# Mutating an antibody Fv against a Microvirga DUF6894 protein

The target was a DUF6894 domain-containing protein from Microvirga.

Target sequence: MRYYFHLVSDQTQFLDHTGLDIPDLATAKDEVQNTLAQLRRTMDDVEDWAGWRLEVVSSEGSLLCSVSLMATVH

Starting Fv, numbered sequentially along each chain: VH: EVQLVESGGGLVQPGGSLRLSCAASGFDVSDYAMSWVRQAPGKGLEWVATIRQYGSGTYYLDSVKGRFTISRDSSKNTLYLQMNSLRAEDTAVYYCAPVLLGIPFYWGQGTLVTVSS VL: DIQMTQSPSSLSASVGDRVTITCKASQNDTNPLAWYQQKPGKAPKTLIYLISKLRTGVPSRFSGSGSGTDFTLTISSLQPEDFATYFCLQHYDDWLTFGQGTKVEIK

Folding the sequences together gives this model.
Amino acid sequence: MRYYFHLVSDQTQFLDHTGLDIPDLATAKDEVQNTLAQLRRTMDDVEDWAGWRLEVVSSEGSLLCSVSLMATVH
Amino acid sequence: EVQLVESGGGLVQPGGSLRLSCAASGFDVSDYAMSWVRQAPGKGLEWVATIRQYGSGTYYLDSVKGRFTISRDSSKNTLYLQMNSLRAEDTAVYYCAPVLLGIPFYWGQGTLVTVSS
Amino acid sequence: DIQMTQSPSSLSASVGDRVTITCKASQNDTNPLAWYQQKPGKAPKTLIYLISKLRTGVPSRFSGSGSGTDFTLTISSLQPEDFATYFCLQHYDDWLTFGQGTKVEIK
């Protein structure tokens, strides 16, 4: 299935127009965690990311998962 | 801690072939989209190819389609660019880069490809 | 077909000057825009991503702004190490598009 990975805040959004063709939602959640891991490795300015989320959206537009960039995965 | 080392460049005649390698460390090349970007001497940056994660596809600059193939080997954590039917206009420094948030974020040092008689 | 047009192609400036470089996208969209710095003989270096976010280690004199089709990189007080060529980039669907570059030279 094709999943879309949007980067959003209350005031700004960067929409994924291409998506990833991957087997299931569990793999899509792994993609979110990989993206978060890379972002956290490269960014010292955690407060700049307050209110930002990675959202997994279906091809029909349904929100399937939302993960805060400031989530306590540490 | 992210490092990218391109290699495999050199001098080759028109019509020849080269395979470029990009050895990565600090991340797994199979978990992220990876791109090749080139720069002809004295010119700007030009995107060449991207391989997306999870077998989601490969994409090429129109002028290299059918001649260049992007691939990766997860066991060696290495990205490749196979370049066939090389032309003088392919002369450039070739950079590899993981794509983060839709853009090349980290860059290697590049490897020079020179195509001339 | 999406293109990024940078202006100016080159500029001359003195240390301490405020420098502004623009990129114009051929289409209005919400795609990420990035700015890169490149010095002669070196690989490009990411300065700004997501229009306005500074990469770790980039001095605060650099800033990015813009929306729609018009984007700006600003250097508030030019330093000797800032003489370089600057590129913008935007992602469109399956490909990446760079601007032509802006060379910033010492006056």

Every structure and effect on binding here was a prediction model's presumably sensible guess, and nothing was measured.

## Step 1: CDR-L2

Light-chain K53L was predicted to diminish binding. The lysine had rested against target W49 and hydrogen-bonded to the backbone of target D48. Leucine's side chain cannot donate that bond, which may have mattered, but the variant could not be placed reliably.

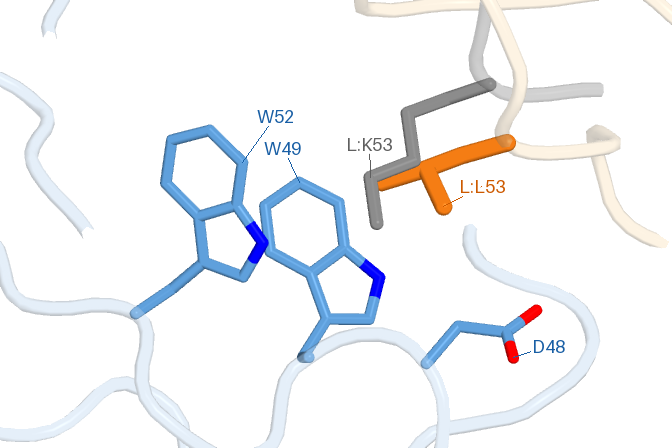
Light-chain K53L, with the old side chain gray, the new one orange, and target D48, W49 and W52 blue. Here and below, any dashes link polar atoms that lie close in one sampled model; the text counts only contacts that most of the models share.

## Step 2: CDR-H2, H3, L1 and L2

Heavy-chain R52S + Y106S with light-chain P32R + L50G made predicted binding far weaker, and no dependable pose emerged. Heavy-chain R52 had contacted target T18, G19 and L20. Light-chain P32 and L50 had both leaned on target F14, with L50 also reaching target L7 and W49. Losing that hydrophobic packing was a plausible cause, though no mutation was isolated.

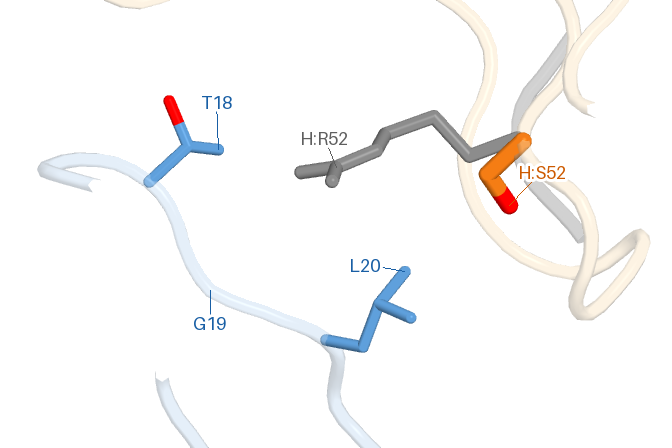
Heavy-chain R52S, overlaid on the reference pose, with target T18, G19 and L20.

## Step 3: CDR-H2, H3, L1 and framework

Heavy-chain Q53F + Y106F with light-chain N31G + Y49A was predicted to be tolerated, without benefit, so the starting design remained the reference. Heavy-chain F53 exchanged a hydrogen bond to target E31 for added packing against target F5 and I22, while light-chain A49 no longer reached target W49. Gains and losses may have cancelled.

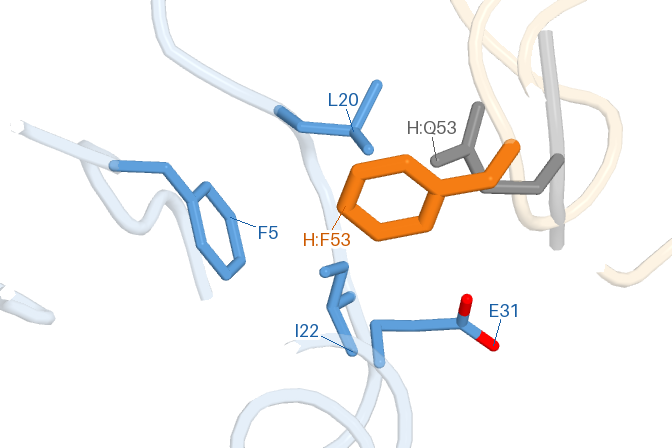
Heavy-chain Q53F among target F5, L20, I22 and E31.

## Step 4: CDR-H2, L1 and L3

The variant carrying heavy-chain Y54V and light-chain T30N + L33V + D94S was expected to be a weaker binder. The tyrosine had lain across target L20, I22, T27 and E31, hydrogen-bonding to target E31 and N34. The three light-chain residues had made little or no contact. Without a trustworthy pose, the loss could not be traced to any one mutation.

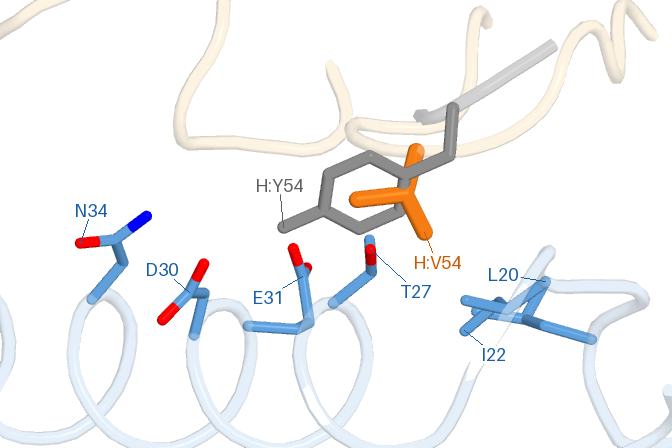
Heavy-chain Y54V beside target L20, I22, T27, E31 and N34.

## Step 5: CDR-H3

Heavy-chain L100T was predicted to boost binding and became the reference. Leucine had only packed against target Q38, a helix residue. Threonine kept that contact, added a hydrogen bond to it and reached target L39. A small side chain with a hydroxyl apparently suited the glutamine's amide. Heavy-chain D31 also gained backbone hydrogen bonds to target N34 and Q38, although heavy-chain Y54 lost its bond to target N34.

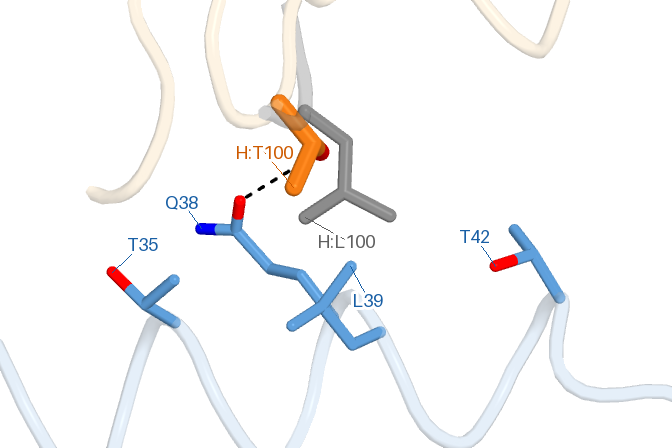
Heavy-chain L100T with target T35, Q38, L39 and T42.

## Step 6: CDR-H2

Heavy-chain Y54W left predicted binding about the same and was not kept. Tryptophan preserved the packing against target T27 and E31 and the hydrogen bond to the latter, but gave up target L20 and I22. This suggested that the position did not need all of tyrosine's contacts.

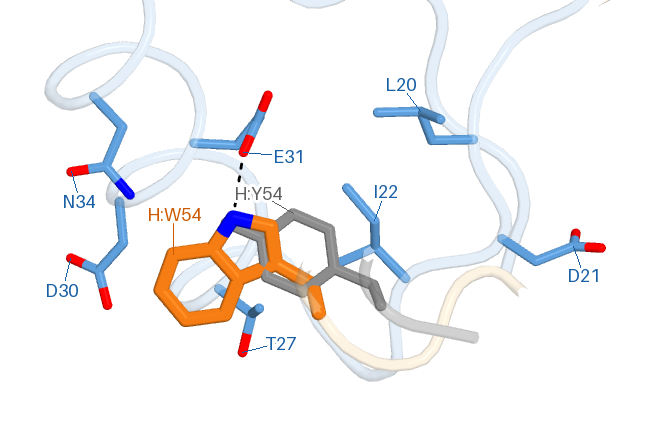
Heavy-chain Y54W near target L20, I22, T27 and E31.

## Step 7: CDR-L2 and L3

With light-chain L50G + I51V + D93P, the Fv was far less likely to bind, by the model, and its placement was uncertain. Light-chain L50 and I51 had shared target F14, and light-chain D93 had hydrogen-bonded to target T18. This second large drop involving L50G pointed toward the hydrophobic patch, which glycine has no side chain to cover, but the other mutations could have contributed.

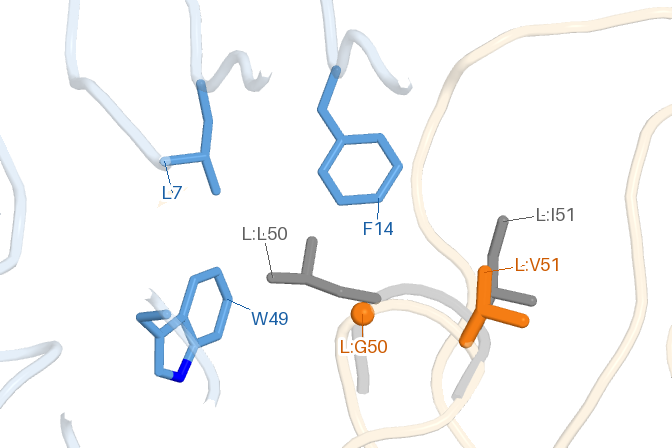
Light-chain L50G + I51V with target L7, F14 and W49.

## Step 8: CDR-H1, H2 and L1

Heavy-chain D31T + G55N with light-chain T30Y was predicted to be advantageous, and all three were carried forward. Light-chain Y30 packed against target Q13 and L15 and formed a backbone-to-backbone hydrogen bond with the latter. The threonine's bond to target H17 disappeared, but light-chain D29 and N31 each gained one. Heavy-chain T31 retained the backbone bonds to target N34 and Q38, while heavy-chain N55 made no lasting contact. The new contacts suggested CDR-L1 as the source, without isolating it.

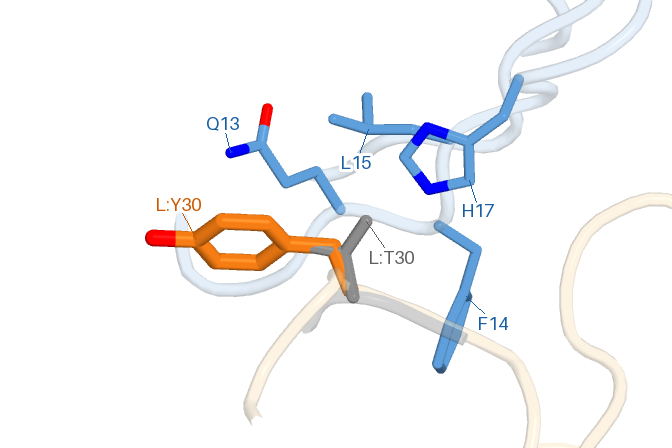
Light-chain T30Y alongside target Q13, F14, L15 and H17.

## Step 9: CDR-H1, H2, H3 and L1

After heavy-chain T31D + S56G + T100V and light-chain D29T, predicted binding was much weaker. Valine resembles threonine in shape but lacks its hydroxyl, and the hydrogen bond to target Q38 vanished. So did the backbone bonds from heavy-chain position 31, the contact of heavy-chain S56 with target L20, and the hold of light-chain Y30 on target Q13 and L15. Several losses probably added up.

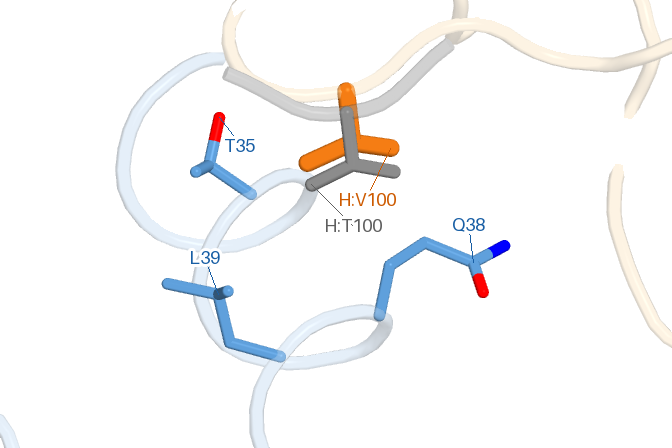
Heavy-chain T100V facing target T35, Q38 and L39.

## Step 10: CDR-L1

Light-chain N31G was predicted to be neutral, and the reference stayed. Glycine lost the asparagine's hydrogen bond to target H17 and only grazed target F14, so that bond appeared dispensable.

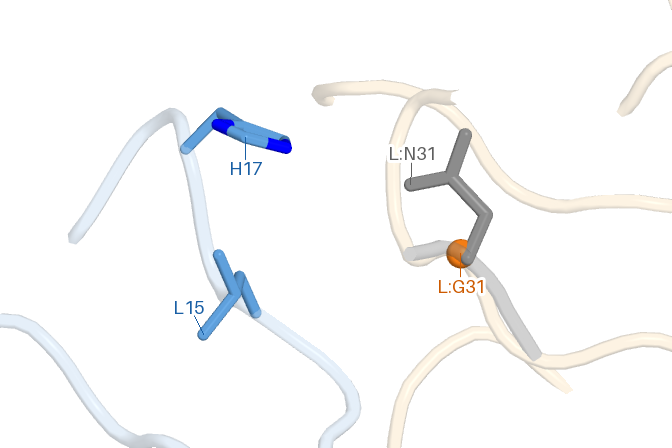
Light-chain N31G near target L15 and H17.

## Step 11: CDR-H1, L2, L3 and framework

Heavy-chain Y32F with light-chain Y49H + L50D + D94F was predicted to be damaging. The pose shifted, and light-chain D50 met target T12 and W52 instead of L7, F14 and W49. Light-chain F94 lost the hydrogen bond to target T18, and heavy-chain T31 lost its backbone bonds. A carboxylate probably suited the hydrophobic patch poorly, though it was not tested alone.

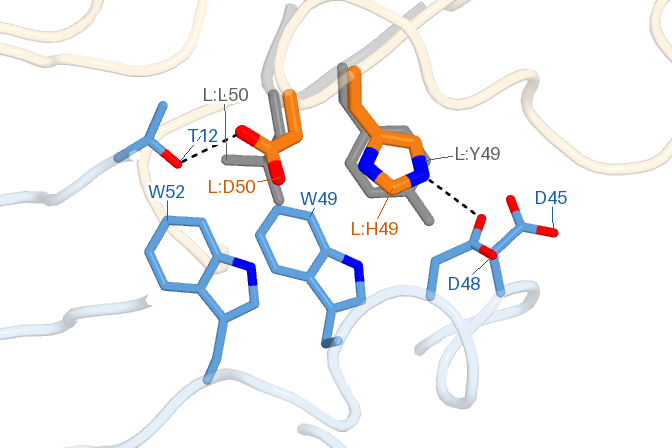
Light-chain Y49H + L50D, with the old binder overlaid on the new pose, near target T12, D48, W49 and W52.

## Step 12: CDR-H1 and H3

Heavy-chain G26Y + Y32Q + F105S was expected to give a weaker binder. Heavy-chain Q32 added a hydrogen bond to target Q38, but heavy-chain Y26 lost the backbone bond to target R41, and heavy-chain S105 lost the packing against target T42. One new bond apparently could not offset two lost helix contacts.

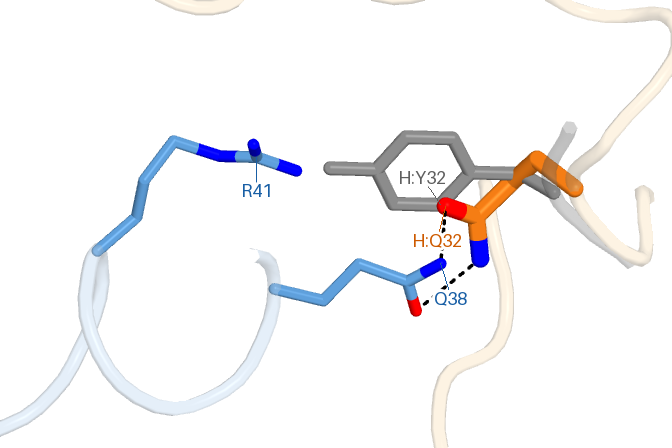
Heavy-chain Y32Q with target Q38 and R41.

## Step 13: CDR-H2, L1 and L3

Heavy-chain R52Q with light-chain D29T + N31G + D94S made predicted binding stronger, and this became the reference. Glutamine kept arginine's hydrogen bond to the target G19 backbone and its packing against target L20. It also removed a positive charge that had sat near target R2 in the starting design, possibly easing repulsion. Light-chain G31 and S94 gave up hydrogen bonds, while heavy-chain Y59 gained contact with target T18 and light-chain Y92 with target H17. No single mutation could take the credit.

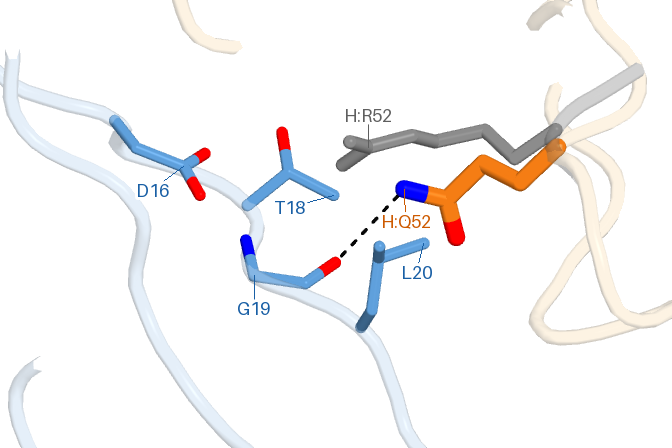
Heavy-chain R52Q beside target D16, T18, G19 and L20.

## Step 14: CDR-H1, H2 and L3

With heavy-chain V29I + Y54V and light-chain H91Y, the Fv was about as likely to bind, by the model, and the reference was retained. Heavy-chain V54 kept target L20 and I22 but lost target T27 and E31, while light-chain Y91 gained a hydrogen bond to target T18. Either new contacts compensated, or the tyrosine mattered less than step 4 might have suggested.

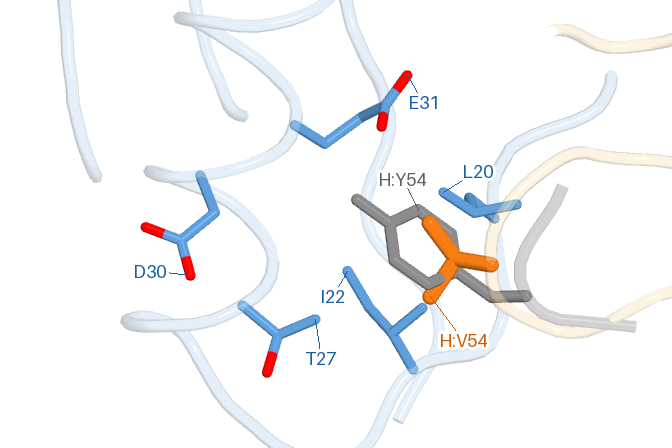
Heavy-chain Y54V with target L20, I22, T27, D30 and E31.

## Step 15: CDR-H3, L2 and L3

Heavy-chain L101F + F105D with light-chain L54F + Y92I weakened predicted binding. The bulkier heavy-chain F101 kept target L7 but left target T35 and L39 for F5, H6 and F14, and heavy-chain D105 scarcely reached target T42. The light-chain mutations cost a backbone bond to target E47 and packing against target H17. A looser hold on the helix was one likely contributor.

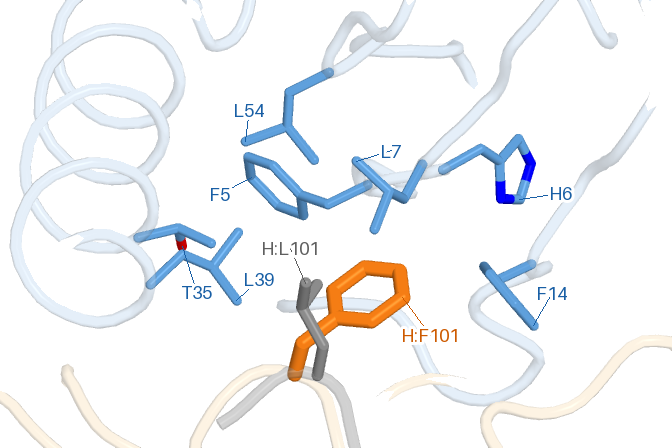
Heavy-chain L101F among target F5, H6, L7, F14, T35 and L39.

## Step 16: CDR-L2

Light-chain R55K was predicted to be tolerated, but brought no gain and was not adopted. Both basic side chains merely brushed target T42, consistent with a conservative swap at the edge of the interface.

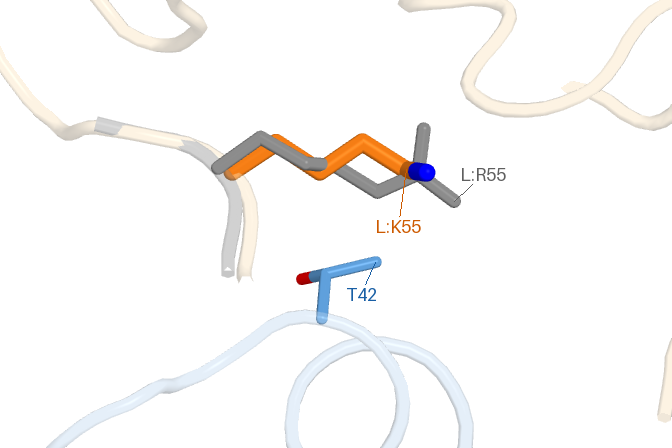
Light-chain R55K near target T42.

## Step 17: CDR-L2

Light-chain S52D left predicted binding essentially unchanged and was also set aside. Neither residue made sustained contact with the target, so the added charge presumably had little to act on.

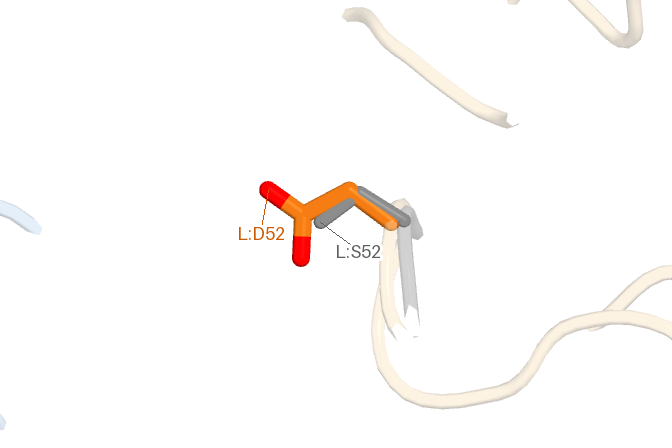
Light-chain S52D, with no target residue close enough to draw.

## The final design and what the predictions favored

The best design came from step 13 and was expected to be a far stronger binder than the start. It carried heavy-chain D31T + R52Q + G55N + L100T and light-chain D29T + T30Y + N31G + D94S.

Final Fv: VH: EVQLVESGGGLVQPGGSLRLSCAASGFDVSTYAMSWVRQAPGKGLEWVATIQQYNSGTYYLDSVKGRFTISRDSSKNTLYLQMNSLRAEDTAVYYCAPVTLGIPFYWGQGTLVTVSS VL: DIQMTQSPSSLSASVGDRVTITCKASQNTYGPLAWYQQKPGKAPKTLIYLISKLRTGVPSRFSGSGSGTDFTLTISSLQPEDFATYFCLQHYDSWLTFGQGTKVEIK

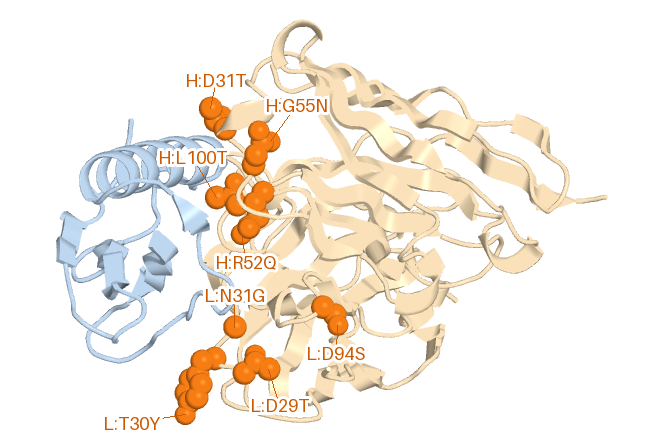
The final complex, with the target pale blue, the binder pale orange and side chains differing from the start as orange spheres.

Along the target helix, the predictions favored a small hydroxyl-bearing residue facing target Q38: heavy-chain L100T was the only gain isolated to one mutation. Around it, they favored hydrophobic heavy-chain L101 and F105 against target T35, L39 and T42, with backbone hydrogen bonds from heavy-chain G26 and T31.

Evidence elsewhere came mostly from combined mutations. The patch at target L7, F14 and W49 appeared to want a hydrophobic side chain at light-chain position 50, with light-chain K53 beside the tryptophan. Aromatic light-chain Y30 against target Q13 and L15, and neutral, polar heavy-chain Q52 at target G19, both accompanied gains. Heavy-chain positions 53 and 54 seemed more accommodating.

The mutations to avoid, by the model, were glycine or aspartate at light-chain position 50, leucine at light-chain position 53, and combinations that removed the hydroxyl of heavy-chain T100, enlarged heavy-chain L101 or made heavy-chain F105 small and polar.